# Tuning an antibody against a bacterial DUF1653 protein

The target is a bacterial DUF1653 domain-containing protein, possibly one domain of it, and the binder is an antibody Fv. The structures and effects described here come from a computational model: they are plausible predictions that no experiment has checked.

Target sequence: MKVKKGIYKHFKGHTYKVIGIGRHSESLEEFVVYINTEDENDIWLRPEKMFLENVTKDGETFPRFQFIKED

Starting design: VH: QVQLQQSGAELVRPGTSVKISCKASGYTFKSYFMGWVKQRPGHGLEWIGDILPSKGITNYNEKFKGKATLTADTSSSTAYMQLSSLTSEDSAVYFCATLDGPSAYWGQGTTLTVSS VL: DIQMTQSSSSFSVSLGDRTTITCKASEDIRNLLAWFQQKPGNAPRLLISGASNLRTGVPSRFSGSGSGKDYTLSITSLQTEDVATYYCQQYLIVLVTFGGGTKLEIK

A model of the two together, with the target as the first chain:
Amino acid sequence: MKVKKGIYKHFKGHTYKVIGIGRHSESLEEFVVYINTEDENDIWLRPEKMFLENVTKDGETFPRFQFIKED
Amino acid sequence: QVQLQQSGAELVRPGTSVKISCKASGYTFKSYFMGWVKQRPGHGLEWIGDILPSKGITNYNEKFKGKATLTADTSSSTAYMQLSSLTSEDSAVYFCATLDGPSAYWGQGTTLTVSS
Amino acid sequence: DIQMTQSSSSFSVSLGDRTTITCKASEDIRNLLAWFQQKPGNAPRLLISGASNLRTGVPSRFSGSGSGKDYTLSITSLQTEDVATYYCQQYLIVLVTFGGGTKLEIK
């Protein structure tokens, strides 16, 4: 797994905690499971490839999620 | 337009502390990391650490733990770096720089001279 | 920590020539690599992000390439104003790191 558990900064400024990898029960597709650090009920799923992708904004390239630290 | 304005040059004695400020404008200060960089002649650019003002989250280069303390005041959009127990090795130019993706915006630099 | 290595500390090049500067990361940084130009007395200037995305206002004679751990800054048709020190920076993680720098000089 390339995605470490821990705290990440989303390129729009919010912080999220990656808690693990979930697997879709039918397709077996793996998803990064992450939660908004300000709302534990705000739970998100994203395919690992999309979690790790870069985005381009105003001519500059950003990680969609930038690793801050483990926890 | 993004602007980072640093406090002025400092001339100080060894064993003292100094606090350098970086006032930001032109973006949402609290939402993005602000980093600090040390540059001595012949030593290149050293990342000291960074702070996320909204959360107070700090990351330090291990070399600077105990030397540098990073803080931020979101009401004034100002980041601070305190350097303690100063020695001649701390004489350098110090920059603040944004960290929103790459470090796109930099302060003008603050020259610190530690002289006995 | 992710270490960034620039193997050459300086180059002497002729005006109008093509030159390249290399930067190696200690691990795959997924093209989250920036190049900076710094002239004496000034703050660094961002030239390239994402390994290859030229920042608005930077002359087109600058280009970047590479992937994984290995990255290159290229300058074609070198001009006098390109005399500077060039640094790479990884920003895969928030604790960013710089290469040691490569100084270009005119011979």
């Amino acid at each position: 797994m390339k995605v470490k558990k821990g705290i990440y900064k989303h390129f729009k400024g919010h912080t999220y905690k990656v808690i693990g990898i979930g697997r879709h029960s039918e397709s077996l597709e793996e998803f990064v499971v992450y939660i908004n650090t300000e709302d534990e009920n705000d739970i998100w799923l994203r395919p690992e490839k999309m979690f790790l992708e870069n985005v381009t904004k105003d001519g500059e390239t950003f990680p969609r999620f930038q690793f801050i630290k483990e926890d | 337009q993004v602007q980072l304005q640093q406090s002025g040059a400092e001339l100080v004695r060894p064993g003292t502390s100094v606090k350098i400020s970086c006032k930001a404008s032109g973006y949402t200060f609290k939402s993005y990391f602000m980093g600090w960089v040390k540059q001595r002649p012949g030593h290149g650019l050293e990342w000291i650490g960074d702070i996320l003002p909204s959360k107070g989250i700090t990351n330090y280069n291990e070399k600077f733990k105990g030397k540098a303390t990073l803080t931020a005041d979101t009401s004034s959009s100002t980041a601070y770096m305190q350097l303690s127990s100063l020695t001649s090795e701390d004489s350098a130019v110090y920059f603040c720089a944004t960290l929103d993706g790459p470090s796109a915006y930099w302060g003008q630099g603050t020259t610190l001279t530690v002289s006995s | 920590d992710i270490q960034m290595t620039q193997s050459s500390s300086s180059f002497s090049v002729s005006l109008g020539d093509r030159t390249t500067i290399t930067c190696k990361a200690s691990e795959d940084i997924r093209n989250l690599l920036a190049w900076f130009q710094q002239k004496p007395g000034n703050a660094p200037r961002l030239l390239i992000s994402g390994a290859s995305n030229l920042r608005t206002g930077v002359p087109s004679r600058f280009s970047g390439s590479g992937s994984g751990k290995d990255y290159t800054l290229s300058i074609t048709s070198l001009q006098t104003e390109d005399v500077a020190t060039y640094y790479c920076q990884q920003y895969l993680i928030v604790l960013v790191t710089f290469g040691g720098g490569t100084k270009l000089e005119i011979k």

Residues are numbered sequentially along each chain, not by an antibody scheme.

The light chain lies along the target's strands around E60 to I68. Light-chain R55 forms a salt bridge with target E60, L32 and Y91 rest against target P63, and V94 pairs backbone to backbone with target F67. Heavy-chain F33 covers target K9 and I68, while heavy-chain K55 reaches target E38 in a loop. This design is the first reference, the running best against which each candidate is judged.

## 1. Light-chain S49Y/G50W

Light-chain S49 hydrogen-bonds to the backbone of target T61, which neighboring G50 just grazes. Replacing both with aromatics is expected to reduce affinity sharply. The model cannot place this candidate reliably, so there are no new contacts to read; the rings may simply lack room.

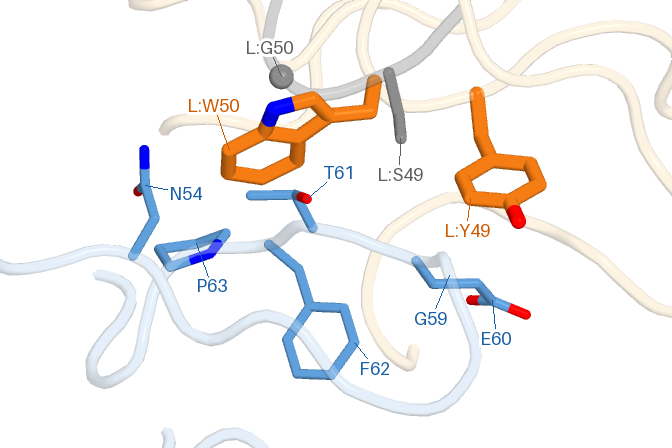
Light-chain S49Y/G50W beside target N54 and G59 to P63, with old side chains gray, new ones orange and target residues blue. These views use one predicted model apiece and draw its polar contacts as dashes; the text goes by what most predictions agree on, which may be fewer bonds.

## 2. Heavy-chain Y32D/D100N

Heavy-chain Y32 brushes target K9 and F11 to G13, and D100 packs against target F62. The pair is predicted to be helpful and becomes the reference. D32 forms a salt bridge with K9, and N100 hydrogen-bonds to the same lysine while staying on F62. Light-chain N53 also gains a bond to the target G59 backbone. Giving K9 polar partners probably explains the gain, though neither mutation is isolated.

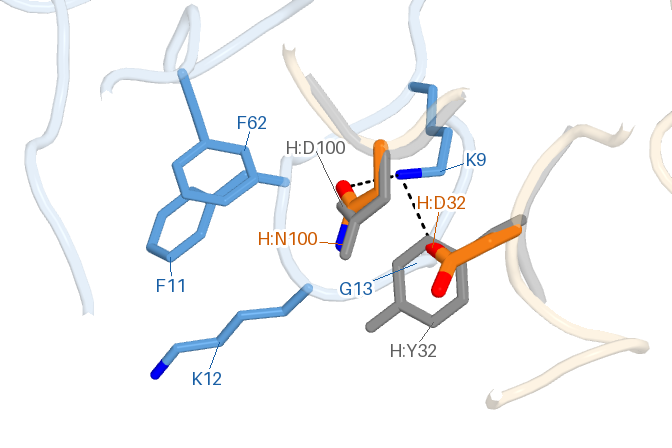
Heavy-chain Y32D/D100N with target K9, F11 to G13 and F62.

## 3. Heavy-chain K55R, light-chain L32G

Heavy-chain K55 pairs with target E38, and light-chain L32 sits against target N54 and P63. A large drop in affinity is expected. R55 keeps the salt bridge and adds hydrogen bonds to target T15 and T37, but G32 makes no lasting contact, and light-chain R30 loses its backbone bond to N54. Removing the leucine's packing is the likelier cause.

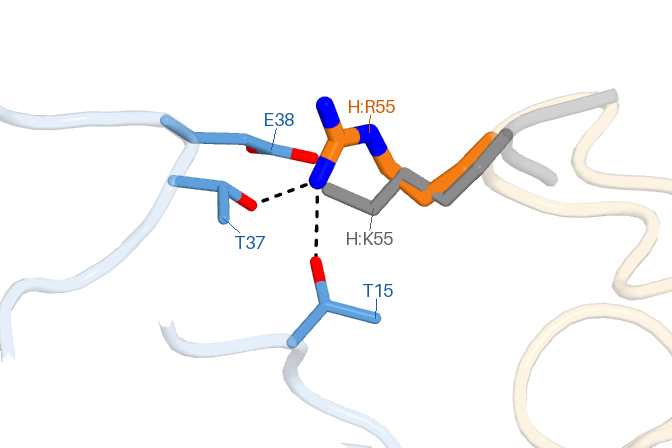
Heavy-chain K55R with target T15, T37 and E38.

## 4. Light-chain R30K/L92F

Light-chain R30 lies against target M1 and L52, bonds to the L52 backbone, and holds target N54 through its own backbone. L92 only skims target Q66 and F67. The combination is predicted to be very harmful. K30 retains the charge but merely brushes N54, and F92 finds no firm packing. Losing the N54 bond may contribute, as may the bulkier ring.

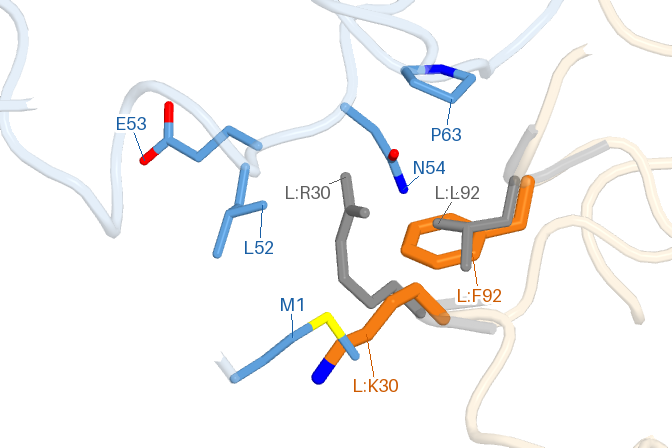
Light-chain R30K/L92F with target M1, L52 to N54 and P63.

## 5. Heavy-chain I57P, light-chain N53I/I93V

Heavy-chain I57 grazes target I68 and K69. Light-chain N53 bonds to the target G59 backbone, and I93 packs against target F67. These mutations are expected to reduce affinity greatly. V93 stays on F67, I53 contacts G59 without being able to bond to it, and P57 loses touch. The missing hydrogen bond or a proline-distorted CDR-H2 could be responsible.

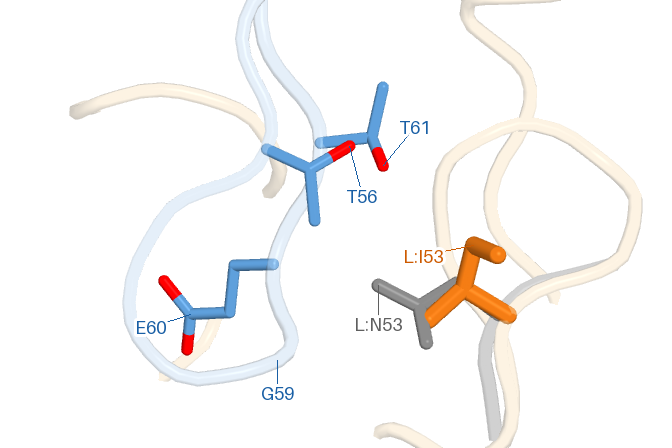
Light-chain N53I with target T56 and G59 to T61.

## 6. Heavy-chain N100M, light-chain N53Y

Heavy-chain N100 engages target K9 and F62, while light-chain N53 holds the target G59 backbone. The prediction is that this pair is harmful. M100 makes only glancing contacts, and Y53 trades the hydrogen bond for packing on target T56 and T61. Both sites may prefer compact polar side chains.

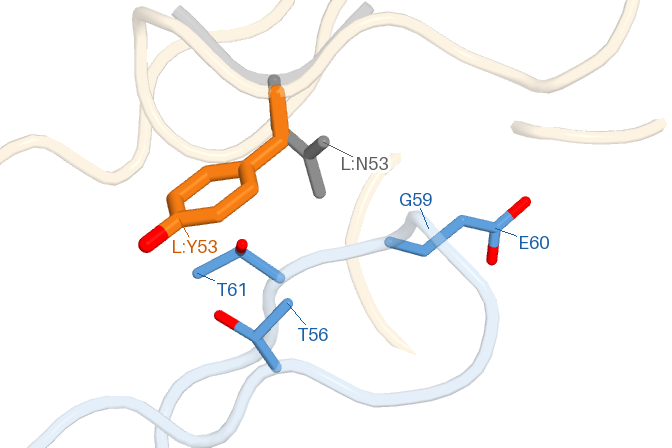
Light-chain N53Y with target T56 and G59 to T61.

## 7. Heavy-chain I57Y, light-chain R30L/I93T

Heavy-chain I57 is at the interface's edge, light-chain R30 spans target M1, L52 and N54, and light-chain I93 meets target F67. Affinity is expected to fall steeply. Yet Y57 packs against target I7, I68 and K69, T93 still meets F67, and L30 keeps L52 packing and the N54 bond, losing M1 and the bond to L52. The contacts do not readily explain so large a penalty.

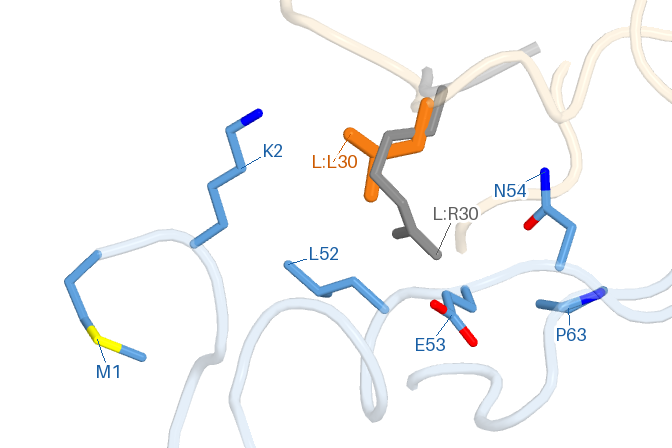
Light-chain R30L with target M1, K2, L52 to N54 and P63.

## 8. Heavy-chain I57T, light-chain L32V

Heavy-chain I57 lightly touches target I68 and K69, and light-chain L32 bridges target N54 and P63. Shortening both is predicted to be harmful. T57 has no stable contact, and V32 reaches only P63. As with glycine, this suggests that position 32 needs leucine's reach, although both tests include a second mutation.

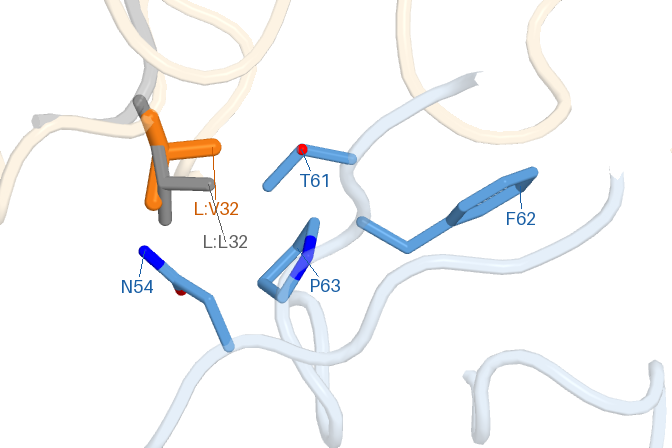
Light-chain L32V with target N54 and T61 to P63.

## 9. Heavy-chain F33P/A104V, light-chain Y91P

Heavy-chain F33 covers target K9 and I68, and A104 grazes target E60. Light-chain Y91 packs against target T61 and P63 and hydrogen-bonds to T61 and Q66. The candidate is expected to reduce affinity severely, and no dependable binding arrangement emerges. The prolines remove two interface aromatics and restrict the backbone, and either effect could suffice.

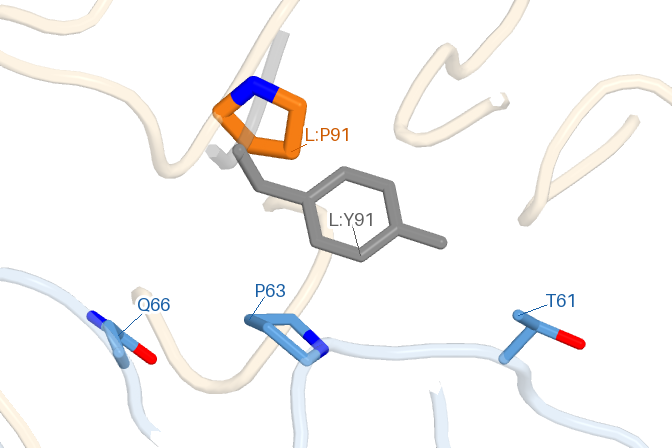
Light-chain Y91P with target T61, P63 and Q66.

## 10. Heavy-chain N100S/A104F, light-chain R30T

Heavy-chain N100 contacts target K9 and F62, A104 skims target E60, and light-chain R30 touches target M1, L52 and N54. This set is expected to enhance affinity, and all three mutations enter the reference.

T30 gives up M1 and L52 but bonds to N54 through both side chain and backbone. S100 leaves K9 and F62 and makes a backbone bond to target Q66, while F104 has no persistent target contact. Heavy-chain P102 now packs against E60 and F62 and heavy-chain K55 against target T15, though light-chain S49 loses its bond to target T61. A firmer hold on N54 and a reseated CDR-H3 plausibly share the credit.

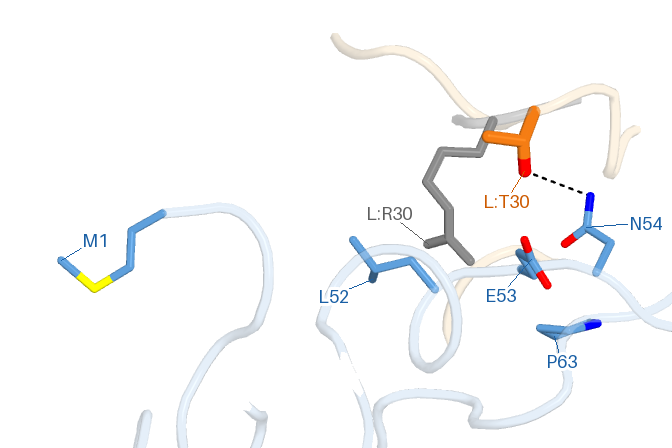
Light-chain R30T with target M1, L52 to N54 and P63.

## 11. Heavy-chain N59I/P102K

Heavy-chain N59 brushes target I68 and K69, and P102 rests on target E60 and F62. The pair is predicted to be harmless but no improvement, so the reference stays. I59 remains peripheral, and K102 keeps F62 without forming a salt bridge to E60. Heavy-chain T58 loses a backbone bond to K69. That bond and the E60 packing seem dispensable here.

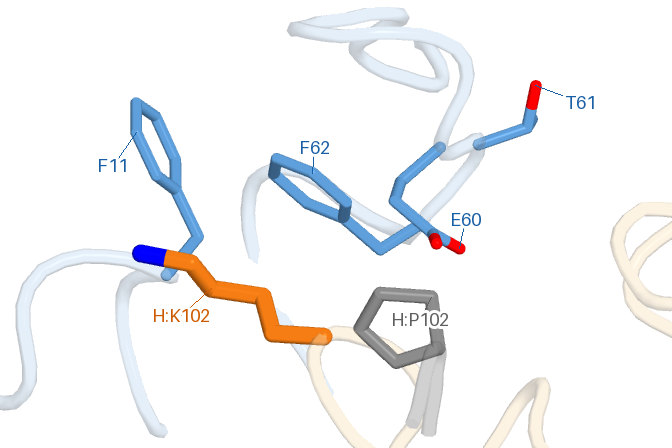
Heavy-chain P102K with target F11 and E60 to F62.

## 12. Heavy-chain F33V, light-chain I93L

Heavy-chain F33 spans target K9 and I68, and light-chain I93 lies against target F67. The model expects a major loss of affinity. V33 reaches only K9, and L93 scarcely meets F67. New contacts from heavy-chain I57 and N59 to target K69 and I68 do not compensate, probably because hydrophobic packing has loosened on both chains.

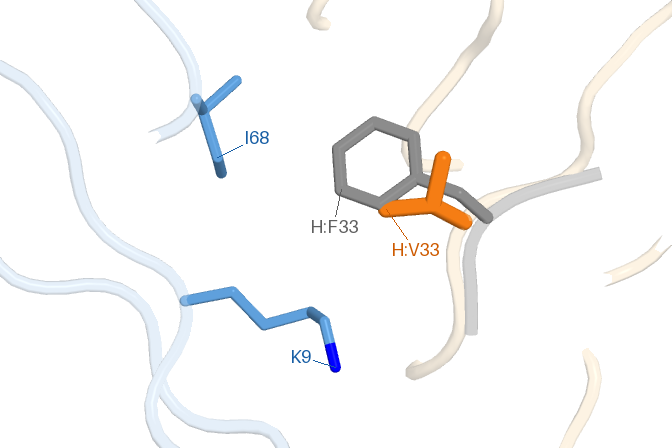
Heavy-chain F33V with target K9 and I68.

## 13. Heavy-chain D32Y/F104A, light-chain T30R

Heavy-chain D32 pairs with target K9, F104 stands clear of the target, and light-chain T30 holds target N54. Restoring the starting residues is predicted to be harmful. R30 regains target M1 and L52, and light-chain contacts with target T61 return. However, the K9 salt bridge, the side-chain bond to N54 and heavy-chain S100's bond to target Q66 disappear, suggesting that these are worth more.

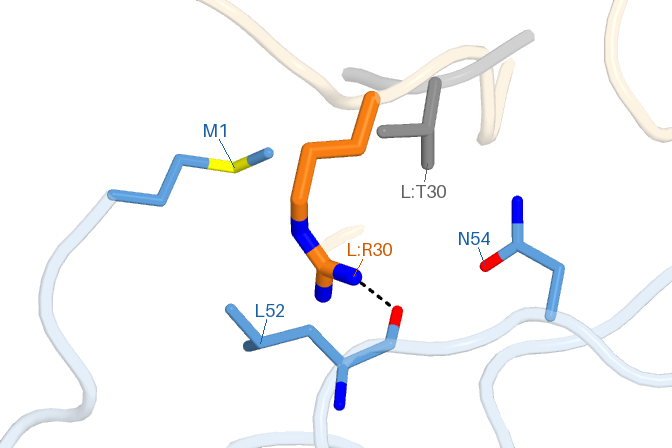
Light-chain T30R with target M1, L52 and N54.

## 14. Heavy-chain K55N/G101P, light-chain I93L

Heavy-chain K55 lies on target T15 and pairs with E38, G101 makes no sustained contact, and light-chain I93 meets target F67. Together the mutations are expected to reduce affinity substantially. N55 bonds to T15 but abandons E38. P101 takes over target E60 and F62 from P102, and heavy-chain S100 loses its bond to target Q66. L93 keeps F67 this time and adds a backbone bond to Q66, so the lost salt bridge and shifted CDR-H3 are reasonable suspects.

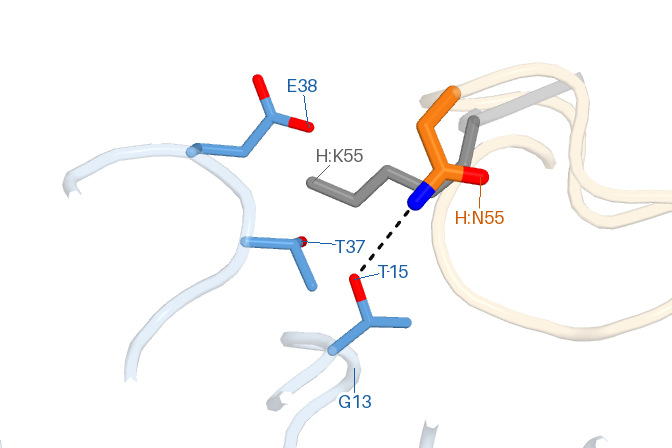
Heavy-chain K55N with target G13, T15, T37 and E38.

## 15. Heavy-chain P102M, light-chain Y91H

Heavy-chain P102 sits on target E60 and F62. Light-chain Y91 packs against F62 and bonds to target T61 and Q66. This candidate is predicted to be harmful. M102 contacts target F11 and F62, while H91 keeps only its backbone bond to Q66. Since lysine was tolerated at 102, losing the tyrosine's reach is the likelier cause.

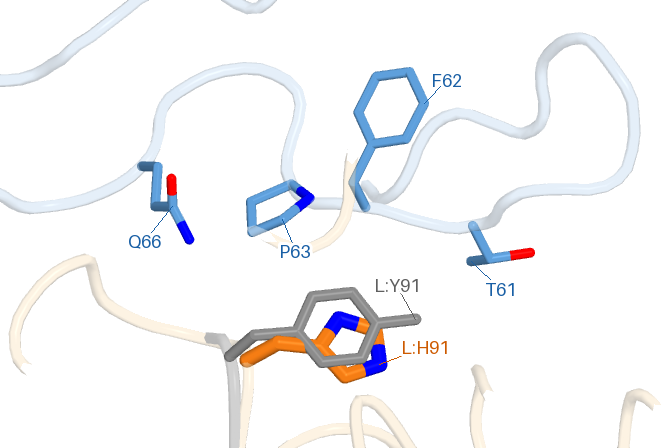
Light-chain Y91H with target T61 to P63 and Q66.

## The final design

Candidate 10 is the best overall, carrying heavy-chain Y32D/D100S/A104F and light-chain R30T. It is expected to enhance affinity greatly over the start, and its interface is modelled with confidence.

Final design: VH: QVQLQQSGAELVRPGTSVKISCKASGYTFKSDFMGWVKQRPGHGLEWIGDILPSKGITNYNEKFKGKATLTADTSSSTAYMQLSSLTSEDSAVYFCATLSGPSFYWGQGTTLTVSS VL: DIQMTQSSSSFSVSLGDRTTITCKASEDITNLLAWFQQKPGNAPRLLISGASNLRTGVPSRFSGSGSGKDYTLSITSLQTEDVATYYCQQYLIVLVTFGGGTKLEIK

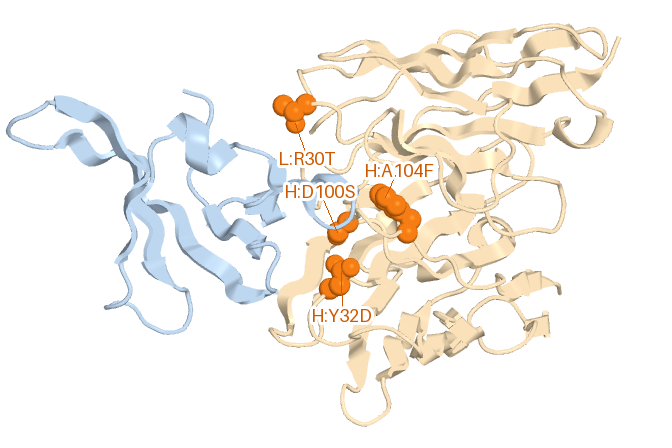
The final complex, with the target pale blue, the binder pale orange and side chains that differ from the start as orange spheres.

## What this target wants

The predictions favor hydrophobic packing along the target's strands: leucine at light-chain 32 against target N54 and P63, tyrosine at light-chain 91 by T61 and F62, light-chain I93 and V94 along F67, and phenylalanine at heavy-chain 33 across K9 and I68.

Around that core, they favor matched charges, with heavy-chain D32 facing target K9, heavy-chain K55 facing E38 and light-chain R55 facing E60. Compact polar residues suit light-chain 30 by target N54, light-chain 53 by G59, and heavy-chain 100.

They disfavor paired bulky aromatics at light-chain 49 and 50, shrinking the core side chains, and new prolines in the binding loops. Every candidate that replaced light-chain I93 also fared much worse. Because mutations always came in groups, each single-position preference remains an inference.